Minibinder changes against a PAC domain-containing protein

The target is a PAC domain-containing protein from a Deltaproteobacteria bacterium.

Target sequence: MTNANNDLNNLYLTTNIGIVFLDRQLCIRNFTPVIQKYFSLLNQDVGWPITHLARSFPYQNLMEDLEKVLKVFVPVKREVQLKDDRWCQLEIKTYKTTENHIEGAVLVLLDITEI

Starting binder sequence: QKTIAEMVRENPNIRPEDIEEIRRAVEHPDDPEARRAFRRKARKHRLSVFDLLTEVAASSPDLAAVAEAQRLVEADPRWREAQRLMAEYRRAQQ

All structures and binding outcomes here are computed, and none is measured.

1. The mutant with R to Y at position 43, F to M at 50 and A to I at 57 shows greatly reduced predicted binding. The pose shifts as binder position 43 trades a salt bridge with target E79 for packing on I112. M50 loses target I17, while I57 adds target I19 and V106. The lost charge pair and aromatic ring may outweigh the added packing. The starting design remains the parent sequence, the best so far, on which each mutant is built.

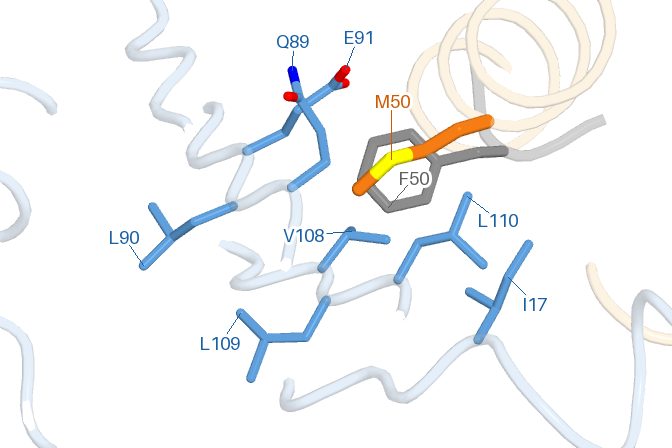
F to M at position 50 near target I17, V108 and L110, with the old side chain gray, the new one orange and target residues blue. These views use one predicted model apiece and draw its polar contacts as dashes; the text follows the consensus of the predictions, so the two can differ.

2. Given F to Y at position 38, R to F at 39 and F to D at 50, predicted binding drops sharply. No reliable complex emerges. In the parent sequence, F38 touches target Y12, R39 hydrogen-bonds to the target I115 backbone, and F50 lies on target I17, V108 and L110. Burying a charge on that hydrophobic patch is a plausible cause.

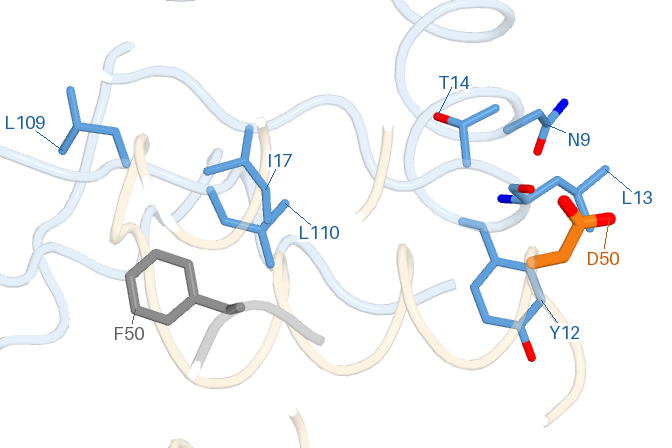
F to D at position 50, overlaid on the parent pose, with target I17, L109 and L110.

3. Combining F to L at position 38, F to L at 50, E to L at 55 and L to P at 63 produces much weaker predicted binding. The model cannot place this mutant with confidence. Two aromatic contacts shrink, and binder position 55 can no longer form its salt bridge with target K93. Proline may also distort helix 4 where it meets target F21.

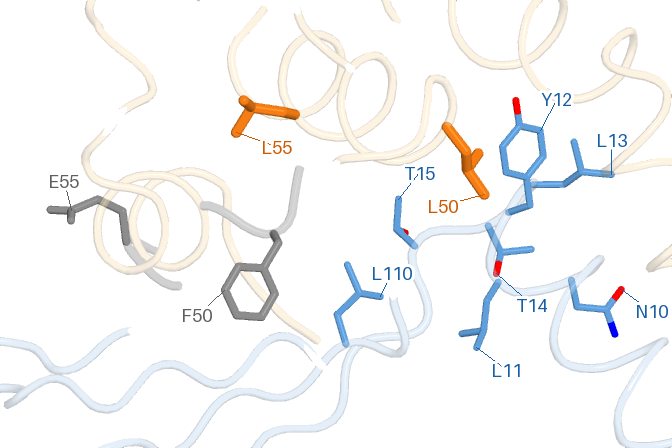
F to L at position 50 and E to L at 55, overlaid on the parent pose, with target Y12, T14 and L110.

4. Modeling suggests that, upon R to Q at position 46, D to M at 62 and Q to E at 83, the binder loses much of its affinity. Its placement becomes uncertain. In the parent sequence, R46 and Q83 hydrogen-bond to the backbone of target T14 and L13 respectively, whereas D62 only grazes target F21. The shorter Q46 may not reach, and E83 cannot normally donate a hydrogen bond.

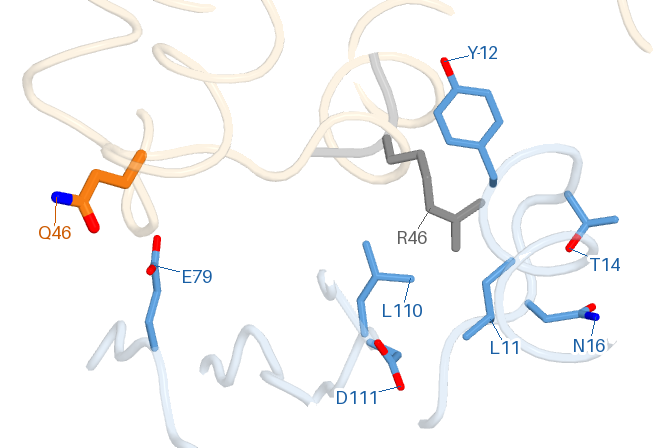
R to Q at position 46, overlaid on the parent pose, with target T14 and L110.

5. Against the parent sequence, R to L at position 43, L to Y at 53 and M to R at 86 are predicted to make a poorer binder. Binder L43 packs on target I115 in place of the E79 salt bridge, and Y53 keeps the contact with target I17. Binder R86 leaves target Y12 and L13, where methionine lay. Either loss could contribute.

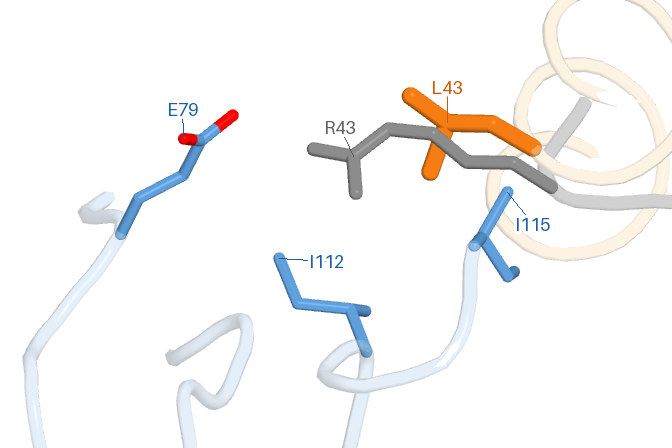
R to L at position 43, with target E79, I112 and I115.

6. For the mutant with D to T at position 51, L to K at 53, P to Y at 61 and L to F at 63, binding probably deteriorates severely. There is no dependable pose to inspect. The changes remove the charge that pairs with target K77, put a charge beside hydrophobic target I17, and may crowd target F21 with two new rings.

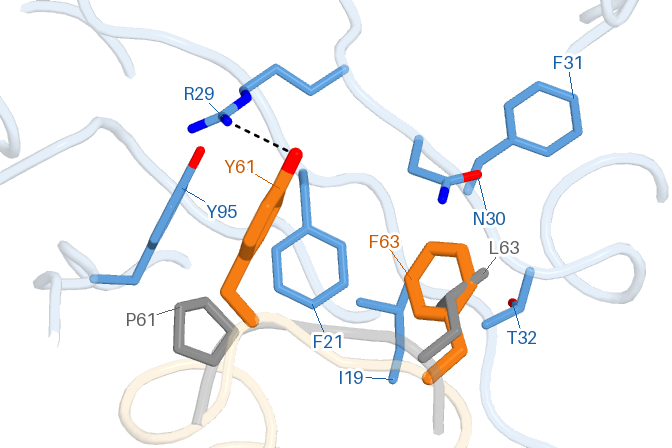
L to F at position 63 and P to Y at 61, with target F21, F31 and Y95.

7. The mutant with Q to R at position 83 shows essentially unchanged predicted binding. The hydrogen bond to the target L13 backbone disappears, as does binder W79's contact with target T15. Both seem dispensable in this pose. The parent sequence is kept.

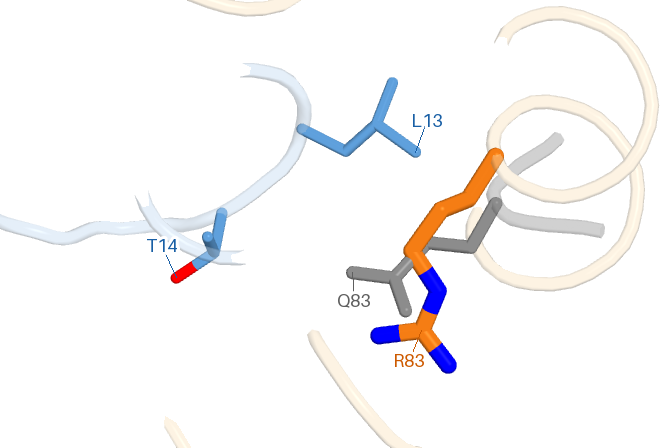
Q to R at position 83, with target L13 and T14.

8. Given A to L at position 58, P to A at 61 and W to Y at 79, predicted binding drops. Binder L58 adds target V106 to its K93 contact, but A61 loses target F21. Binder Y79 only brushes target Y12, whereas tryptophan covered L13, T14 and T15. The salt bridge from binder D51 to target K77 also goes. The extra packing apparently cannot repay these losses.

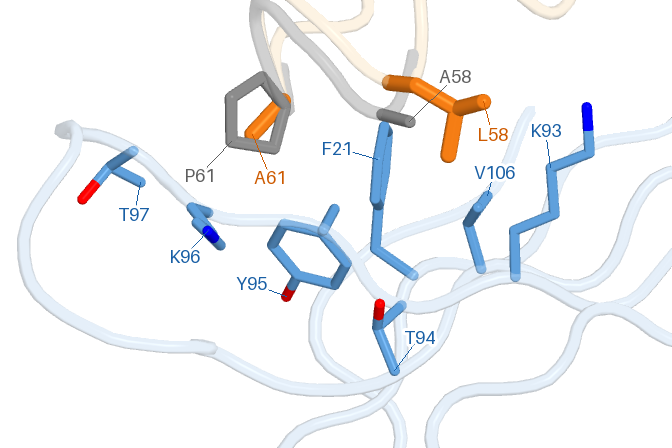
A to L at position 58 and P to A at 61, with target F21, K93, Y95 and V106.

9. What F to Y at position 38 produces is practically unaltered predicted binding. The pose shifts, and binder Y38 has no lasting hold on target Y12. This tolerance suggests that the other changes drive the result in mutant 2. The change is not carried forward.

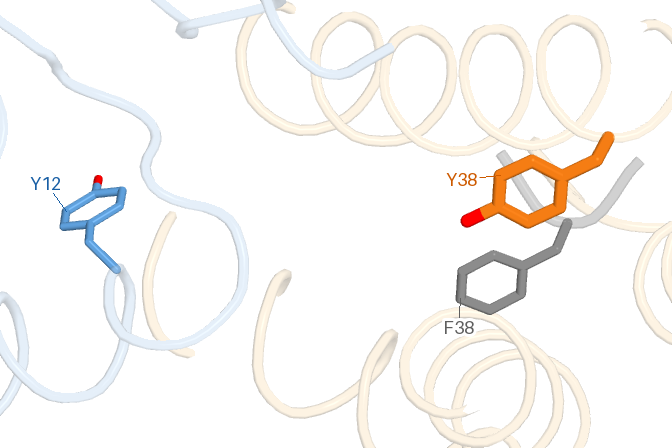
F to Y at position 38, with target Y12.

10. Modeling suggests that, upon R to E at position 90, the binder gains affinity. In helix 5, arginine packed on target N9, while glutamate merely skims target Y12. Elsewhere, binder L53 picks up target T15. These small differences do not clearly explain the gain. This mutant becomes the parent sequence.

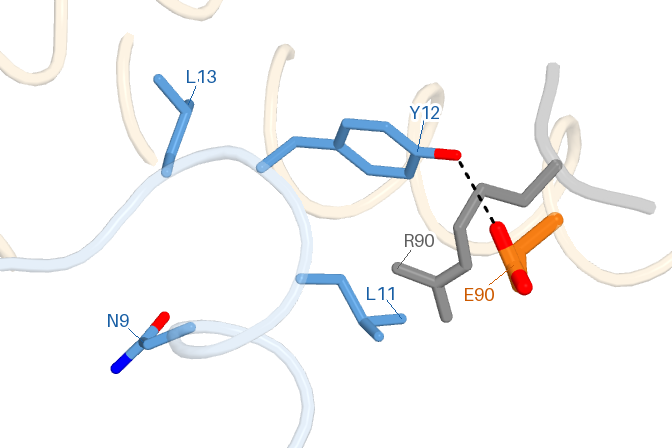
R to E at position 90, with target N9 and Y12.

11. Against the new parent sequence, A to D at position 57 is predicted to make a far poorer binder. No trustworthy pose is found. The alanine in binder helix 3 rests against target F21, where a carboxylate would probably shed its water without finding a partner. This lone change suggests that the site needs a nonpolar side chain.

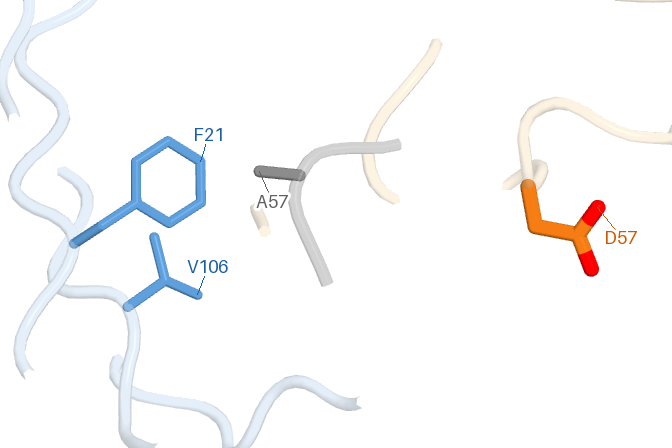
A to D at position 57, overlaid on the parent pose, with target F21 and V106.

12. With R to K at position 43, F to Y at 50 and D to E at 62, binding probably deteriorates greatly. Although each change is conservative, the model settles on no convincing complex. Binder F50 is closely surrounded by target I17, Q89 to E91 and V108 to L110, perhaps leaving no place for a hydroxyl. Lysine may also pair less well with target E79.

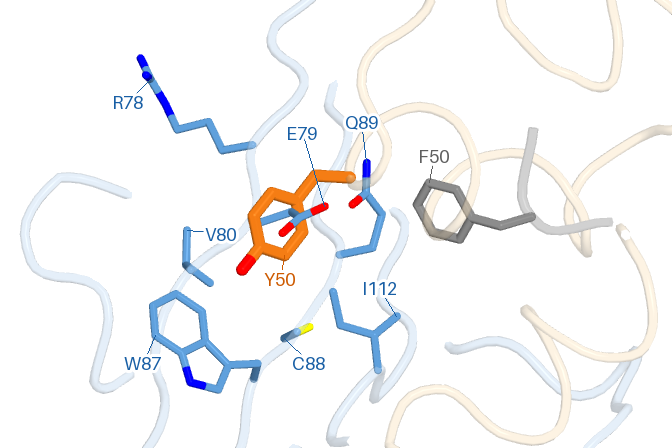
F to Y at position 50, overlaid on the parent pose, with target E79, W87 and Q89.

13. The mutant with L to I at position 63, M to A at 86 and E to R at 90 shows improved predicted binding. Binder I63 adds target T32 to its contacts with F21, N30 and F31. Binder A86 keeps target Y12 but releases L13, and the restored R90 returns to target N9. The pose shifts, bringing binder I14 and I22 onto target Y12 and binder F38 onto target L11. The smaller residue at 86 may let Y12 settle in, though no change is isolated. All three enter the parent sequence.

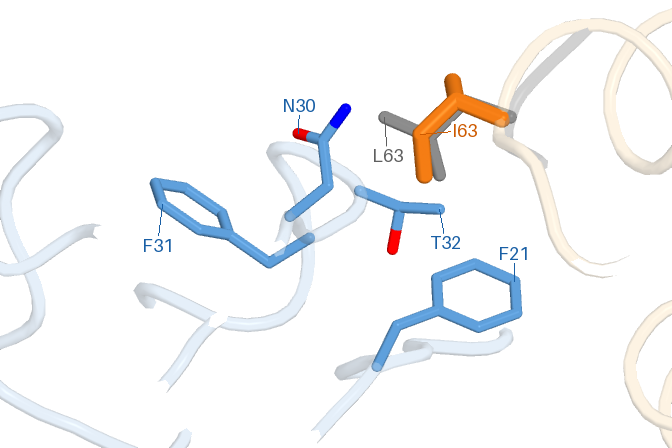
L to I at position 63, with target F21, N30, F31 and T32.

14. Given L to F at position 53, E to Q at 74 and A to L at 82, predicted binding falls steeply. Binder F53 adds target T14 to its I17 contact, but Q74 loses the glutamate's hydrogen bonds to the side chain and backbone of T14. Binder L82 gives up target Y12, as does I22. This stretch of the target may need a strong hydrogen-bond acceptor and room for its tyrosine.

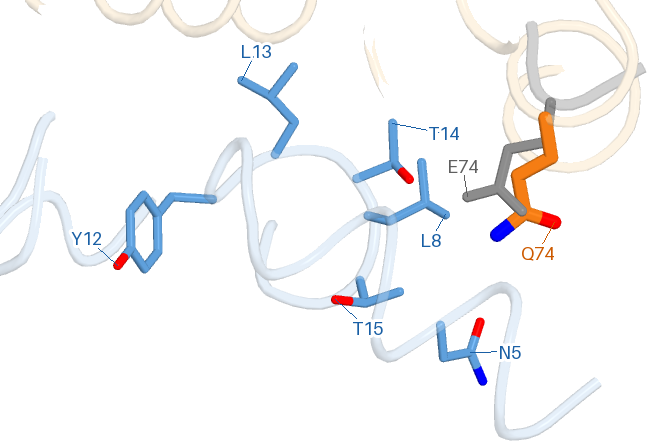
E to Q at position 74, with target T14 and T15.

15. Together, R to Q at position 46, Q to A at 70 and W to F at 79 produce far weaker predicted binding. The old side chains all hydrogen-bond to target backbone: R46 to L11 and D111, Q70 to T14, and W79 to Y12. In a shifted pose, their replacements only pack, on target I115, I17 and L110 respectively. Packing seems a poor substitute for those bonds.

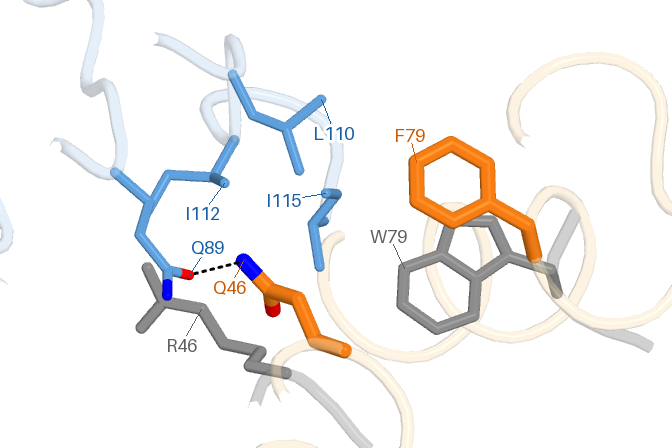
R to Q at position 46 and W to F at 79, with the old binder overlaid on the new pose, near target L110 and I115.

16. Modeling suggests that, upon L to R at position 47, D to Q at 62 and E to F at 74, the binder loses a great deal of affinity. Its position on the target is unresolved. Arginine replaces the leucine that packs on target Q89, and phenylalanine cannot hydrogen-bond to target T14. The latter echoes mutant 14.

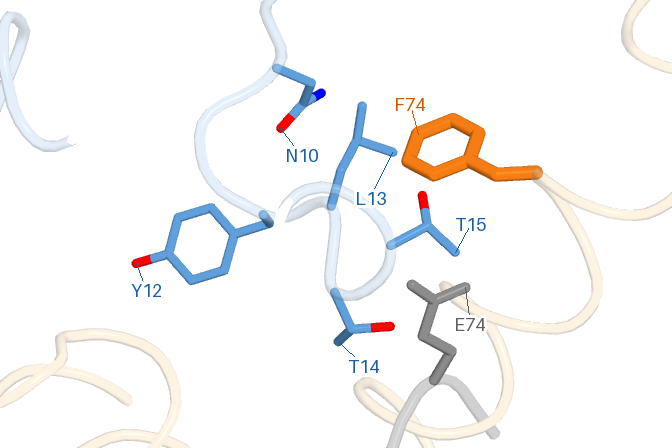
E to F at position 74, overlaid on the parent pose, with target T14 and T15.

17. Against the parent sequence, R to K at position 43, H to L at 45 and A to N at 57 are predicted to make a much poorer binder. The pose moves, and binder K43 misses the salt bridge to target E79. Binder L45 packs on target L13 instead of hydrogen-bonding to Y12. Binder N57 keeps target F21 but loses I19 and V106, consistent with that site disfavoring polar groups.

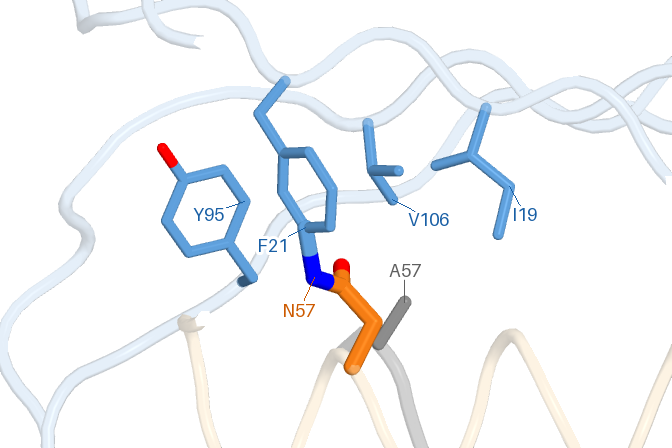
A to N at position 57, with target I19, F21 and V106.

18. For the mutant with I to F at position 22, R to V at 39, A to P at 42 and H to F at 45, binding probably deteriorates sharply. Binder F22 and F45 both lose target Y12, and V39 cannot make arginine's hydrogen bond to the target E114 backbone. Binder P42 still touches target L11 and Y12 but may strain helix 3. Loosening the hold on Y12 is a likely contributor.

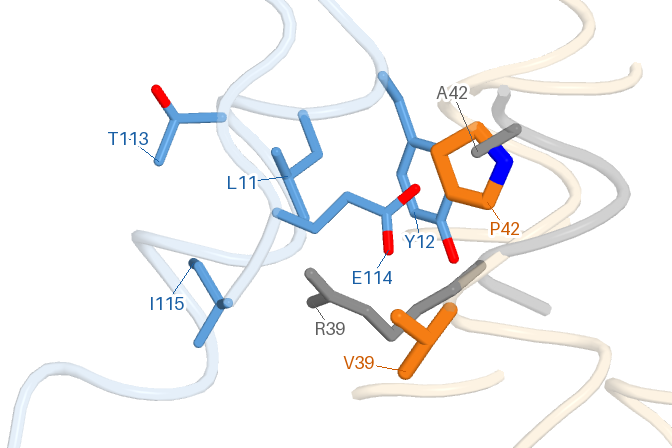
A to P at position 42 and R to V at 39, with target L11, Y12 and E114.

19. The mutant with P to L at position 12, V to A at 49, S to N at 59 and I to M at 63 shows improved predicted binding. Binder M63 keeps target F21, N30, F31 and T32, while V66 gains F21 and R39 moves its hydrogen bond to the target I115 backbone. Binder L12 stays off the interface, N59 still grazes target K96, and A49 largely withdraws from target T14 and I17. Binder I14 and I22 leave target Y12. These mixed effects do not single out a cause. All four changes are kept.

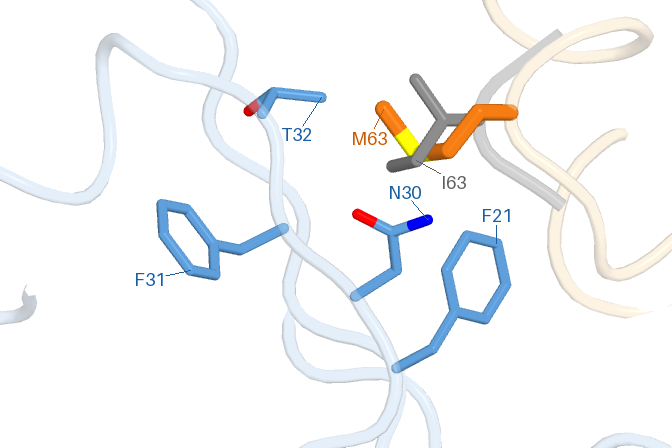
I to M at position 63, with target F21, N30, F31 and T32.

Mutant 19 is the best design overall, with a confidently modeled interface and far better predicted binding than the start. It differs from the start by L12, A49, N59, M63 and A86.

Final binder sequence: QKTIAEMVRENLNIRPEDIEEIRRAVEHPDDPEARRAFRRKARKHRLSAFDLLTEVAANSPDMAAVAEAQRLVEADPRWREAQRLAAEYRRAQQ

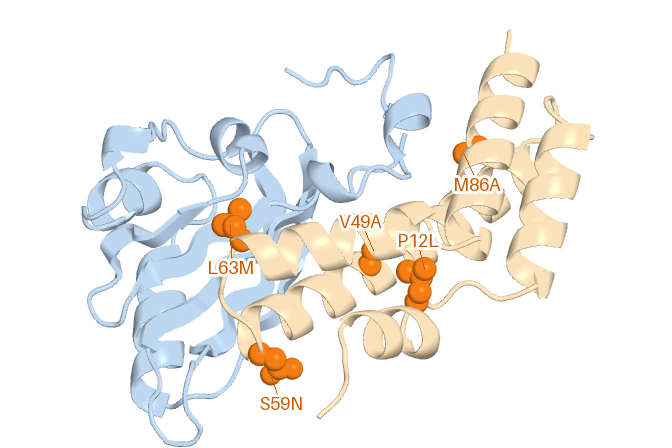
The final complex, with the target pale blue, the binder pale orange and side chains that differ from the start as orange spheres.

The predictions favor a nonpolar core against the target's strands: binder F50 on target I17, V108 and L110, a small A57 against target F21, and leucine, isoleucine or methionine at binder position 63. Around this core, they favor salt bridges from binder R43, D51 and E55 to target E79, K77 and K93 respectively. Along target L11 to T14, they favor hydrogen bonds from binder H45, R46, Q70, E74 and W79, with alanines at 82 and 86 beside target Y12. Binder positions 38, 83 and 90 appear more forgiving.

The clearest thing to avoid is a negative charge at binder position 57. Replacing F50, R43 or the hydrogen-bonding residues above, or putting proline at 42 or 63, also accompanies weaker predicted binding, although those changes are only ever tested alongside others.